The target is an L,D-TPase catalytic domain-containing protein from Bacillota.

Target sequence: MAYQIFISVGKKRMTVTRNGRTIRRYPIAVGKMLTPTPVGTYTIINKQPNPGGPFGVMWMGLSAPHYGIHGTNDPSSIGKNVSKGCIRMFNKDVLELSRMVPVGTRVYIGR

Starting antibody Fv, with each chain numbered sequentially: VH: QVQLVQSGAEVKKPGSSVKVSCKASGGSLRNRLISWVRQAPGQGLEWMGGILPEAEFTNYAQKFQGRVTITADESSAYMELSSLRSEDTAVYYCATDEDTSDSQAFSYWGQGTLVTVSS VL: DIQMTQSPSTLSASVGDRVTITCRASQNLYNRLAWYQQKPGKAPNLLIYKASNLHTGVPSRFSGSGSGTEFTLTISSLQPDDLATYYCQQSFRGDTFGQGTKVEVK

Folding the sequences together gives this model.
């Protein structure tokens, strides 16, 4: 079972595929103009439940130092260019995602 | 098992553009991340970019950003490289993985397309 | 920017020799490394994925080992058909190939 995550910075949308088929789409927040979310191809390297504060209920680290996919304590930020580069999700969405995709899942960040 | 068949060799002048096609047989490209990899004569392999049509995703290596455009339809992917220079002379490959595999490697390759840039 | 360095660049060996090719990465890849064989005029062929998994149809004389920053492709008994250039490729962050190792038969 092969999962992949695709992130469009411009559309502020995450698409999750399983065996090449879209199974979920999530709204996300992305980085500000001066701290943009870095386009590229990455790997999920770890998961930390309940990291607290601005990270909400889940952190999933990427193979780029200091970048991750995480929840939020500010749900109104979702759909906006507001982060320092990380991918923010609603807490319910990041929990669903973390149960679905394993560590080692590829993450593709495009414009 | 998918087979990838690419368009034929091309000779181009500096400053022009080339568009190489990659057609799948035995399957659809809609659900596949298709990458383009080139190899200059006597040189190694260089990833240029990729597309997943199902997710409306494209990504390009920084070196090629601004000169490369990758597109796809249901059965074919296309790579267009503009503002050609002599150092763009290379064999261009399309490549993909199994859509059910988590190998994260290129298990299927097209036969390659030689693009020669000369005046 | 993960740099991949293969050694040696060129290797000469006799039929039946054990051949070892090394790939070093500038960062921890965990097991996100693949090996390819390329014969002159042909597209690359996948040999090994995720450091040690043999791709379907690849002869058992090929094996991969290693993790982290150092990986090895081994051919247990070199055959004439193994004359080729071999590439490693990381998929941990982006996709980067090593510069290649050309294997020649004495």
């Amino acid at each position: 079972m092969a999962y992949q995550i695709f992130i469009s910075v411009g559309k502020k949308r995450m698409t999750v595929t399983r065996n090449g088929r879209t199974i979920r789409r999530y709204p996300i927040a992305v980085g500000k103009m001066l701290t943009p979310t870095p386009v590229g191809t990455y790997t999920i390297i770890n998961k930390q439940p309940n990291p607290g504060g601005p990270f909400g209920v889940m952190w999933m680290g990427l193979s780029a130092p200091h970048y991750g996919i995480h929840g939020t304590n500010d749900p109104s930020s979702i759909g906006k260019n507001v982060s320092k580069g990380c991918i923010r999700m609603f807490n319910k969405d990041v929990l669903e995602l973390s149960r679905m995709v394993p560590v080692g899942t590829r993450v593709y960040i495009g414009r | 098992q998918v087979q990838l068949v690419q368009s034929g060799a091309e000779v181009k002048k500096p400053g022009s553009s080339v568009k190489v096609s990659c057609k799948a047989s035995g399957g659809s490209l809609r659900n596949r991340l298709i990458s383009w990899v080139r190899q200059a004569p006597g040189q190694g392999l260089e990833w240029m970019g990729g597309i997943l049509p199902e997710a409306e995703f494209t990504n390009y290596a920084q070196k090629f950003q601004g000169r490369v455009t990758i597109t796809a339809d249901e059965s074919s992917a296309y790579m267009e490289l503009s503002s050609l220079r002599s150092e763009d002379t290379a064999v261009y490959y399309c490549a993909t993985d199994e859509d059910t595999s988590d190998s994260q490697a290129f298990s299927y390759w097209g036969q390659g397309t030689l693009v020669t840039v000369s005046s | 920017d993960i740099q991949m360095t293969q050694s040696p660049s060129t290797l000469s060996a006799s039929v039946g020799d054990r051949v070892t090719i090394t790939c070093r990465a500038s960062q921890n890849l965990y097991n996100r490394l693949a090996w390819y064989q390329q014969k002159p005029g042909k597209a690359p062929n996948l040999l090994i994925y995720k450091a040690s998994n043999l791709h379907t149809g690849v002869p058992s004389r090929f094996s991969g080992s290693g993790s982290g920053t150092e990986f090895t492709l081994t051919i247990s008994s070199l055959q004439p058909d193994d004359l080729a250039t071999y590439y490693c490729q990381q998929s941990f962050r982006g996709d980067t190939f090593g510069q290649g190792t050309k294997v020649e038969v004495k």

All structures and binding effects described here are computational predictions, not measurements.

The first design changes heavy Thr100, which rests against target Asn19, to Tyr. The substitution is predicted to reduce affinity, and the starting antibody remains the current lead. Tyrosine meets the same asparagine and finds no new partner, while light Ser91 loses its backbone hydrogen bond to target Arg106. The ring may add bulk that this site cannot use.

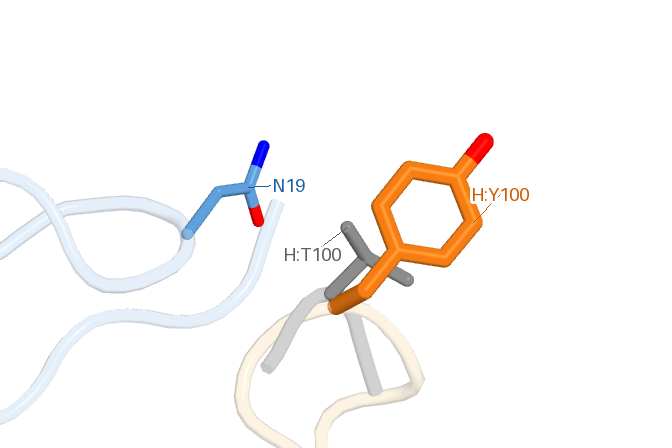
Heavy Thr100 to Tyr beside target Asn19, with the old side chain in gray, the new one in orange and target residues in blue. The close-ups each come from a single predicted structure, whose polar contacts are dashed; only those that persist from model to model count as bonds in the text.

Heavy Ala55, which lies against target Phe6 and Thr15, is next changed to Phe. This yields a looser binder in the prediction and is dropped. The ring reaches target Thr17, but heavy Glu56 loses its salt bridge to target Arg13, and heavy Asn31 and Phe57 part from target Gly20 and Phe6, respectively. A large side chain here probably displaces its neighbours.

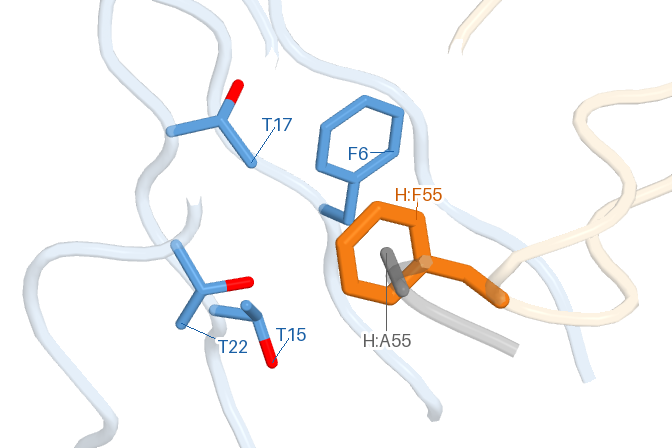
Heavy Ala55 to Phe, with target Phe6, Thr15, Thr17 and Thr22.

The next design pairs heavy Phe57 to Met with light Ser91 to Leu. The phenylalanine covers target Phe6, Tyr108, Ile109 and Gly110, and the serine backbone bonds to target Arg106. Carrying both, the antibody is probably a far weaker binder than the current lead, which stands. No reliable bound arrangement emerges, so neither the cause nor the responsible substitution can be identified.

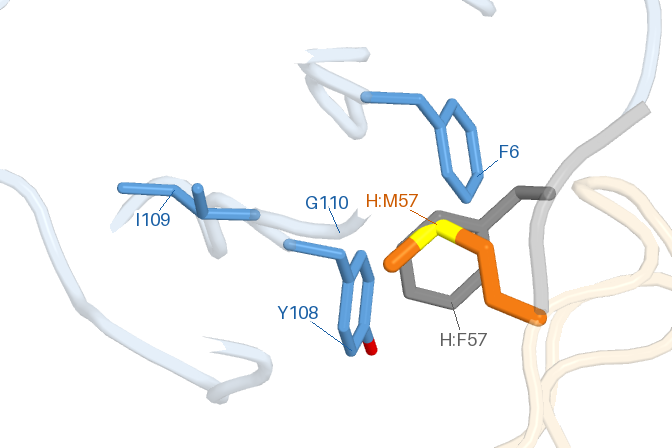
Heavy Phe57 to Met, with target Phe6, Tyr108, Ile109 and Gly110.

Light Arg32 touches target Gly104 and hydrogen bonds to its backbone. With light Arg32 to Phe, predicted binding is greatly improved, and this design becomes the current lead. The ring lies against target Thr43 and Gly104, although the arginine's bond is gone, as is a backbone-to-backbone bond between light Phe92 and target Thr43. A flat ring plausibly covers the exposed glycine better than a flexible, charged chain that is costly to remove from water.

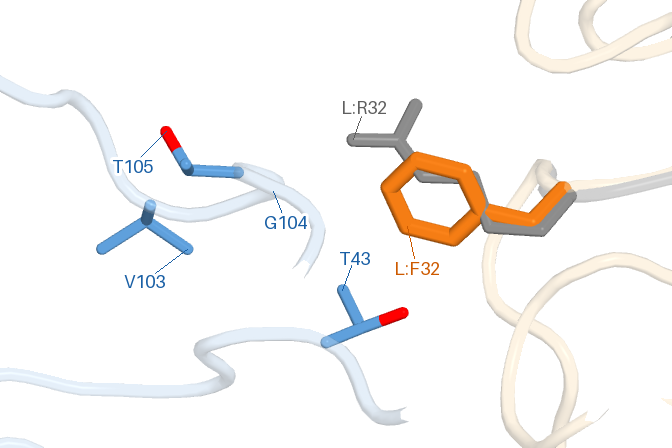
Light Arg32 to Phe, with target Thr43, Val103, Gly104 and Thr105.

Heavy Asn31 to Tyr is then combined with light Tyr30 to Arg. The asparagine touches target Gly20, whereas the tyrosine has no consistent partner. With this pair, affinity will probably increase, and both are carried forward. Heavy Tyr31 lies along target Gly20 and Arg21 and hydrogen bonds to the latter, while light Arg30 rests on target Ile45 and bonds to its backbone. Each combines packing with a polar bond, so either could account for the gain.

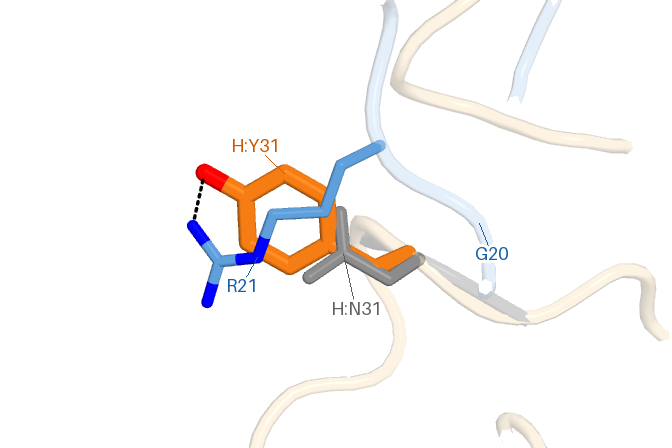
Heavy Asn31 to Tyr, with target Gly20 and Arg21.

Heavy Leu52 to His and heavy Asp99 to His alter a leucine lying on target Phe6 and an aspartate that only grazes target Asn19 and Gly20. The variant is predicted to gain affinity and becomes the current lead. Heavy His52 spans target Phe6 and Gly20, and heavy His99 settles against target Asn19, though heavy Ala55 leaves target Thr15. Flat, polar rings may suit this partly polar surface, but their separate contributions are unresolved.

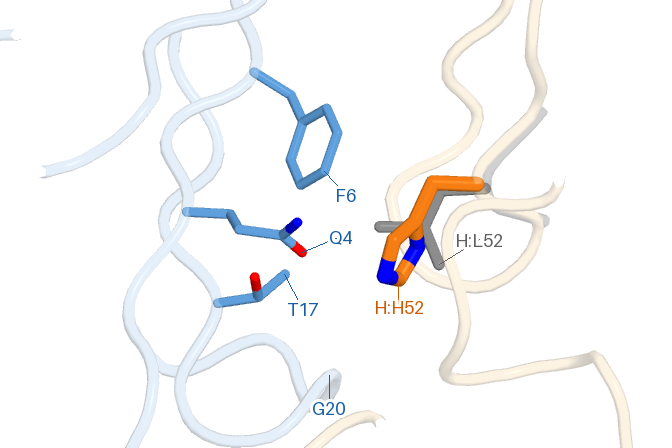
Heavy Leu52 to His, with target Gln4, Phe6, Thr17 and Gly20.

Heavy Phe57 to Leu, together with light Phe32 to Asn, replaces the ring on the target's Phe6 and Tyr108 patch and the ring over target Thr43 and Gly104. The substitutions reduce predicted affinity and are not kept. Leucine still covers much of its patch, exchanging target Ile109 for Ile7 and Ser8, but asparagine holds no stable contact. The vacated light-chain site is the likelier cause, although the pair does not prove it.

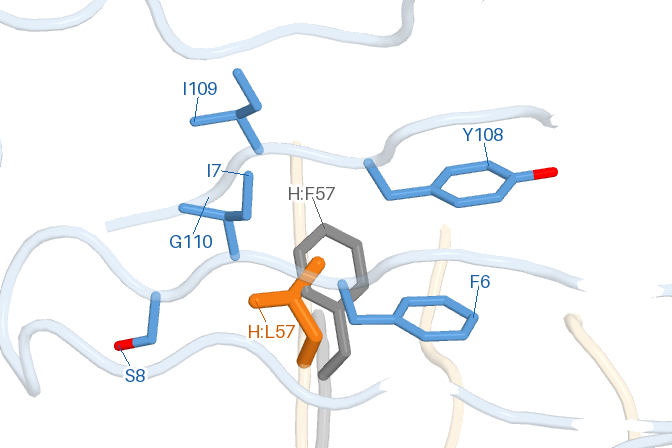
Heavy Phe57 to Leu, with target Phe6, Ile7, Ser8, Tyr108, Ile109 and Gly110.

Heavy Gln104 to Tyr is tested with light Ser91 to Ile. The glutamine bonds to the backbone of target Gly104 and leans on target Arg106; the serine backbone bonds to target Thr43 and Arg106. The pair yields a binder predicted to match the current lead, which is retained. Tyrosine bonds instead to the backbone of target Tyr3 and touches target Thr105 and Arg106, while isoleucine trades the serine's bonds for packing on that arginine. Gains and losses may cancel.

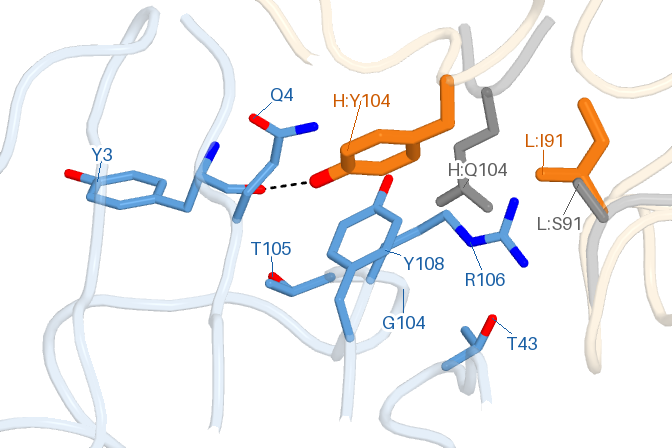
Heavy Gln104 to Tyr and light Ser91 to Ile, with target Tyr3, Thr43, Gly104, Thr105 and Arg106.

Heavy Gln104 to Asn and light Phe32 to His change two residues that both meet target Gly104. Carrying them, the antibody probably binds no differently, and neither is adopted. The shorter amide stays on target Arg106 without the bond to Gly104, and histidine covers target Thr43 and Gly104 as phenylalanine does. Ring shape may therefore matter more at light position 32 than a wholly nonpolar side chain.

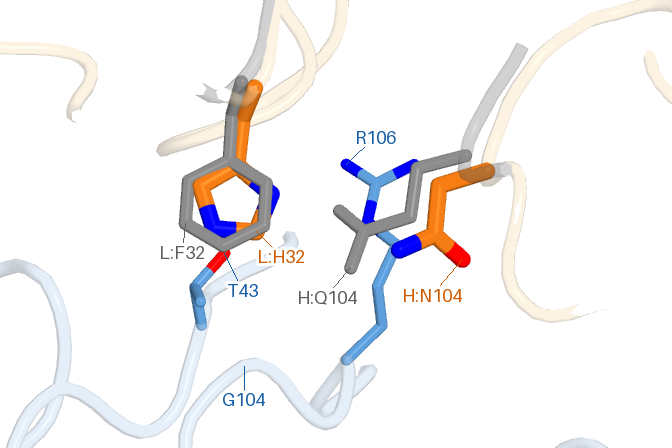
Light Phe32 to His and heavy Gln104 to Asn, with target Thr43, Gly104 and Arg106.

Light Arg30, which both packs and hydrogen bonds at target Ile45, is changed to Lys. Predicted binding is steady, and arginine stays. Lysine keeps the bond to the target backbone but not the packing, suggesting that a long hydrogen-bond donor is sufficient.

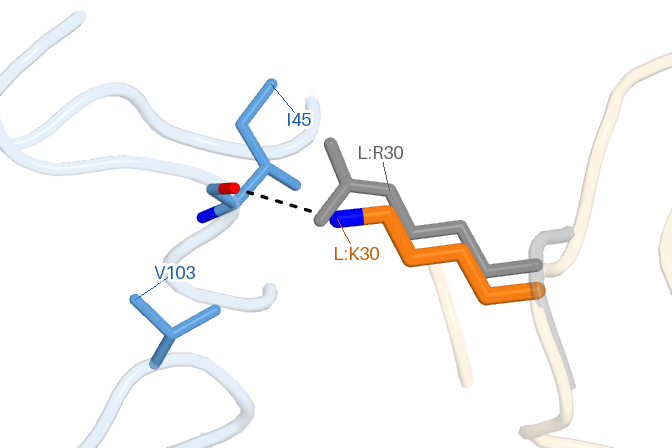
Light Arg30 to Lys, with target Ile45 and Val103.

Heavy Thr100 to Leu accompanies light Gly94 to Asp. In the current lead, the threonine touches target Asn19 and its backbone bonds to target Met1, while the glycine backbone bonds to target Thr41 and Arg106. Affinity will probably stay put, so the lead is unchanged. These contacts all survive, and aspartate adds a bond to the backbone of target Thr41. Bonds made through the main chain presumably leave some freedom of side chain.

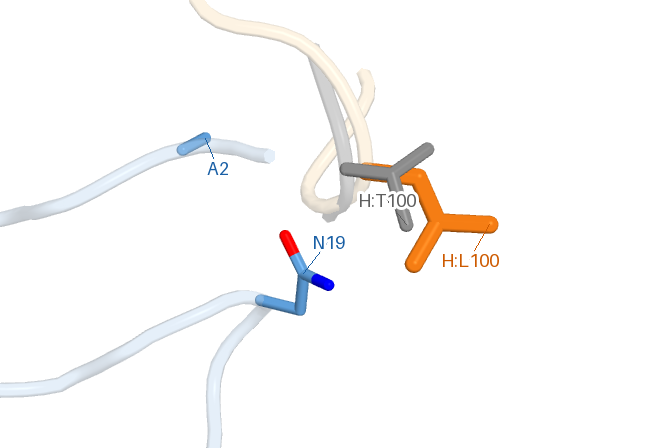
Heavy Thr100 to Leu, with target Ala2 and Asn19.

Heavy Phe57 to Val and heavy His99 to Lys replace the residues on the target's Phe6 and Tyr108 patch and on target Asn19. The variant is expected to keep its affinity and does not displace the current lead. Valine touches target Phe6, Ile7 and Ser8, and lysine makes only glancing contact. New hydrogen bonds from heavy Glu54 to target Arg25 and from heavy Asn59 to target Gly40 may compensate. A ring at heavy position 57 thus appears dispensable in this setting.

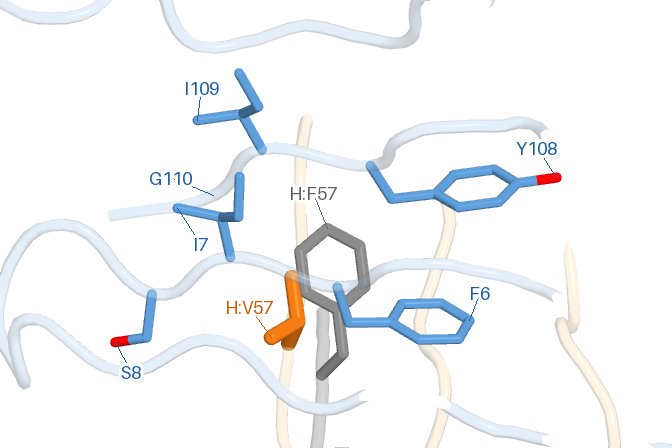
Heavy Phe57 to Val, with target Phe6, Ile7, Ser8, Tyr108, Ile109 and Gly110.

Light Phe92 rests on target Ile45 and Ser63, and its backbone bonds to target Thr43 and Ser63. The light Phe92 to Tyr substitution is neutral with respect to predicted affinity and is not retained. The contacts are identical, and the added hydroxyl apparently finds no partner.

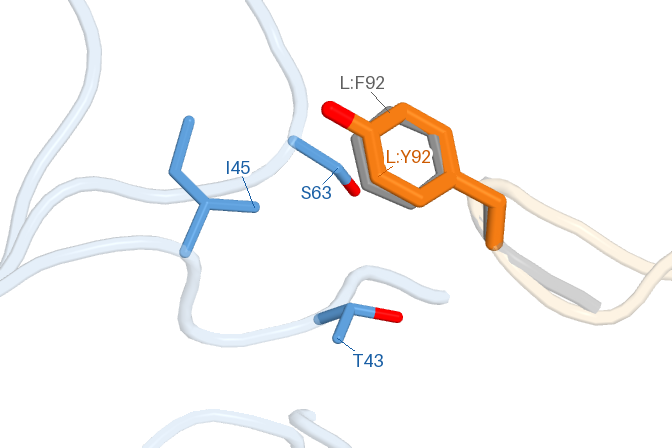
Light Phe92 to Tyr, with target Thr43, Ile45 and Ser63.

Heavy Leu33 to Pro and heavy Ser101 to Asp alter a leucine set against target Tyr108 and a serine that brushes target Ala2. Together they yield a looser binder in the model and are discarded. Proline loses the tyrosine and only skims target Gln4, while aspartate remains peripheral. Lost hydrophobic packing is a plausible cause, though proline's backbone constraint or the new charge could contribute.

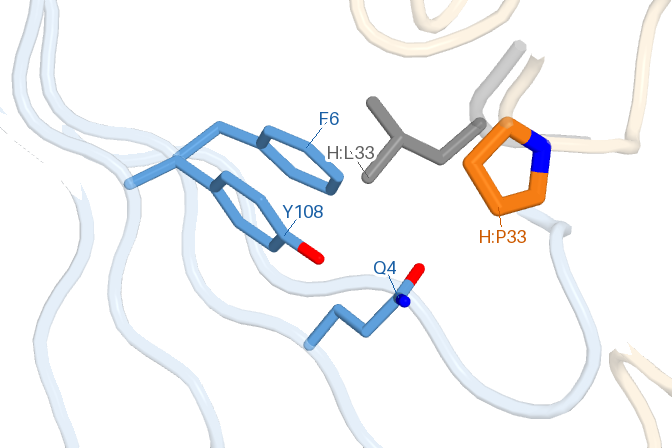
Heavy Leu33 to Pro, with target Gln4, Phe6 and Tyr108.

Heavy His52, on target Phe6 and Gly20, is changed to Lys, alongside light Phe32 to His over target Thr43 and Gly104. The antibody is probably no different a binder from the current lead, which stays. Both positions keep their packing, and lysine adds a hydrogen bond to target Gln4, while heavy Thr100 loses its bond to target Met1. Heavy position 52 evidently does not require a ring.

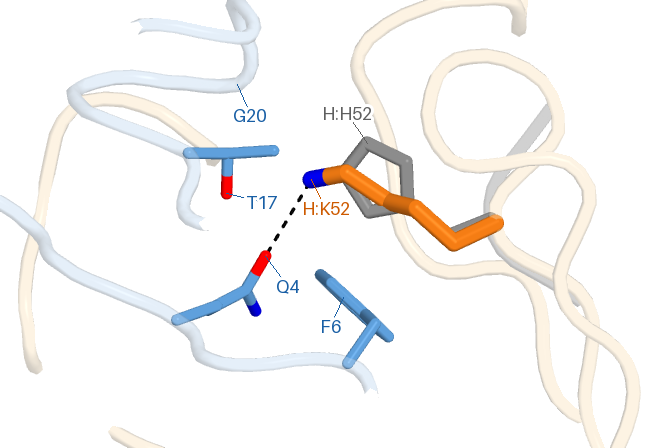
Heavy His52 to Lys, with target Gln4, Phe6, Thr17 and Gly20.

Heavy Asn59 to Arg is paired with light Ser91 to Thr. The asparagine sits loosely near target Gly40, Thr41 and Gly110, and the serine backbone bonds to target Thr43 and Arg106. Computed binding holds steady, and neither substitution is kept. Threonine preserves the serine's bonds, while arginine packs against both glycines and bonds to target Thr41. The contacts do not explain why this brings no benefit.

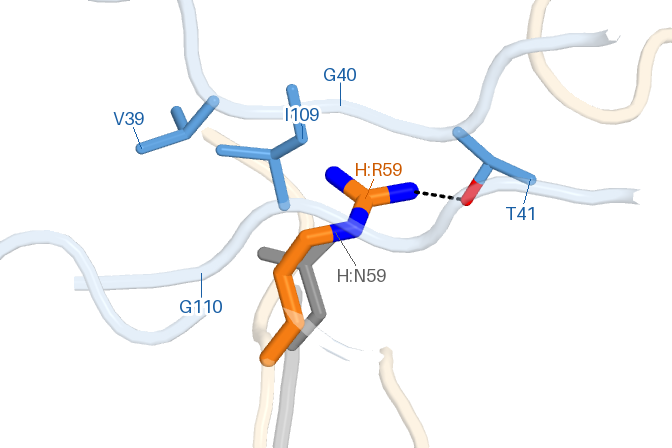
Heavy Asn59 to Arg, with target Val39, Gly40, Thr41, Ile109 and Gly110.

Heavy Leu33 to Met and light Gly94 to Asp change the side chain on target Tyr108 and the residue whose backbone bonds to target Thr41 and Arg106. Affinity will probably be unaltered, and the current lead stands. Methionine maintains the packing, consistent with a preference for a sizeable nonpolar side chain. Aspartate again adds a bond to target Thr41, while light Ser91 loses its bond to target Thr43.

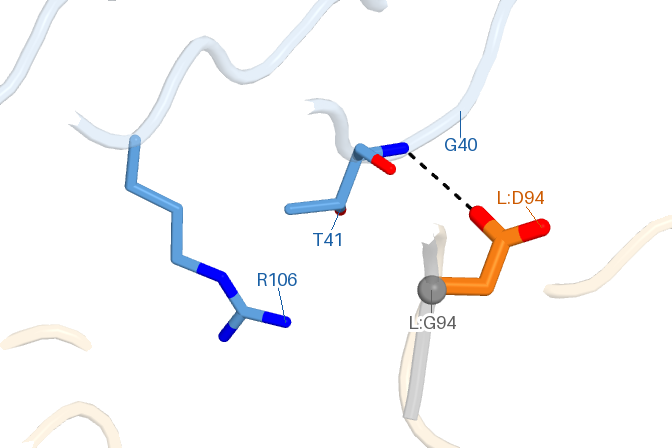
Light Gly94 to Asp, with target Gly40, Thr41 and Arg106.

The best design overall carries heavy Asn31 to Tyr, Leu52 to His and Asp99 to His, with light Tyr30 to Arg and Arg32 to Phe. It is predicted to bind far better than the starting antibody, through a confidently modelled interface.

Final sequence: VH: QVQLVQSGAEVKKPGSSVKVSCKASGGSLRYRLISWVRQAPGQGLEWMGGIHPEAEFTNYAQKFQGRVTITADESSAYMELSSLRSEDTAVYYCATDEHTSDSQAFSYWGQGTLVTVSS VL: DIQMTQSPSTLSASVGDRVTITCRASQNLRNFLAWYQQKPGKAPNLLIYKASNLHTGVPSRFSGSGSGTEFTLTISSLQPDDLATYYCQQSFRGDTFGQGTKVEVK

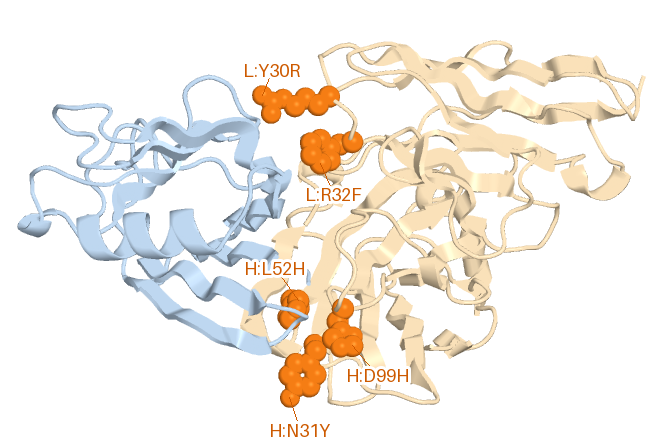
The final complex, with the target in pale blue, the antibody in pale orange and side chains that differ from the start as orange spheres.

The predictions most clearly favor a flat ring at light position 32, over target Thr43 and Gly104: Phe gives the large gain, and His appears tolerated. They also support Arg or Lys at light 30 for the backbone of target Ile45, and Phe or Tyr at light 92. On the heavy chain, with evidence drawn from paired substitutions, they favor Tyr at 31 beside target Arg21, His or Lys at 52 and 99, and Leu or Met at 33 against target Tyr108. Heavy 57 packs on target Phe6, with Phe retained and Val tolerated in one pairing.

The modelled interface also rests on backbone hydrogen bonds from light positions 91, 92 and 94, and on salt bridges from heavy Glu56 to target Lys11 and Arg13 and from light Asp95 to target Arg106, although neither acidic residue is varied. The predictions disfavor Phe at heavy 55 and Tyr at heavy 100, and caution against the pairs that leave light 32 or heavy 33 without its packing, as well as heavy Met57 combined with light Leu91. An added hydrogen bond often leaves predicted affinity unchanged, so a new contact is best judged alongside those it displaces.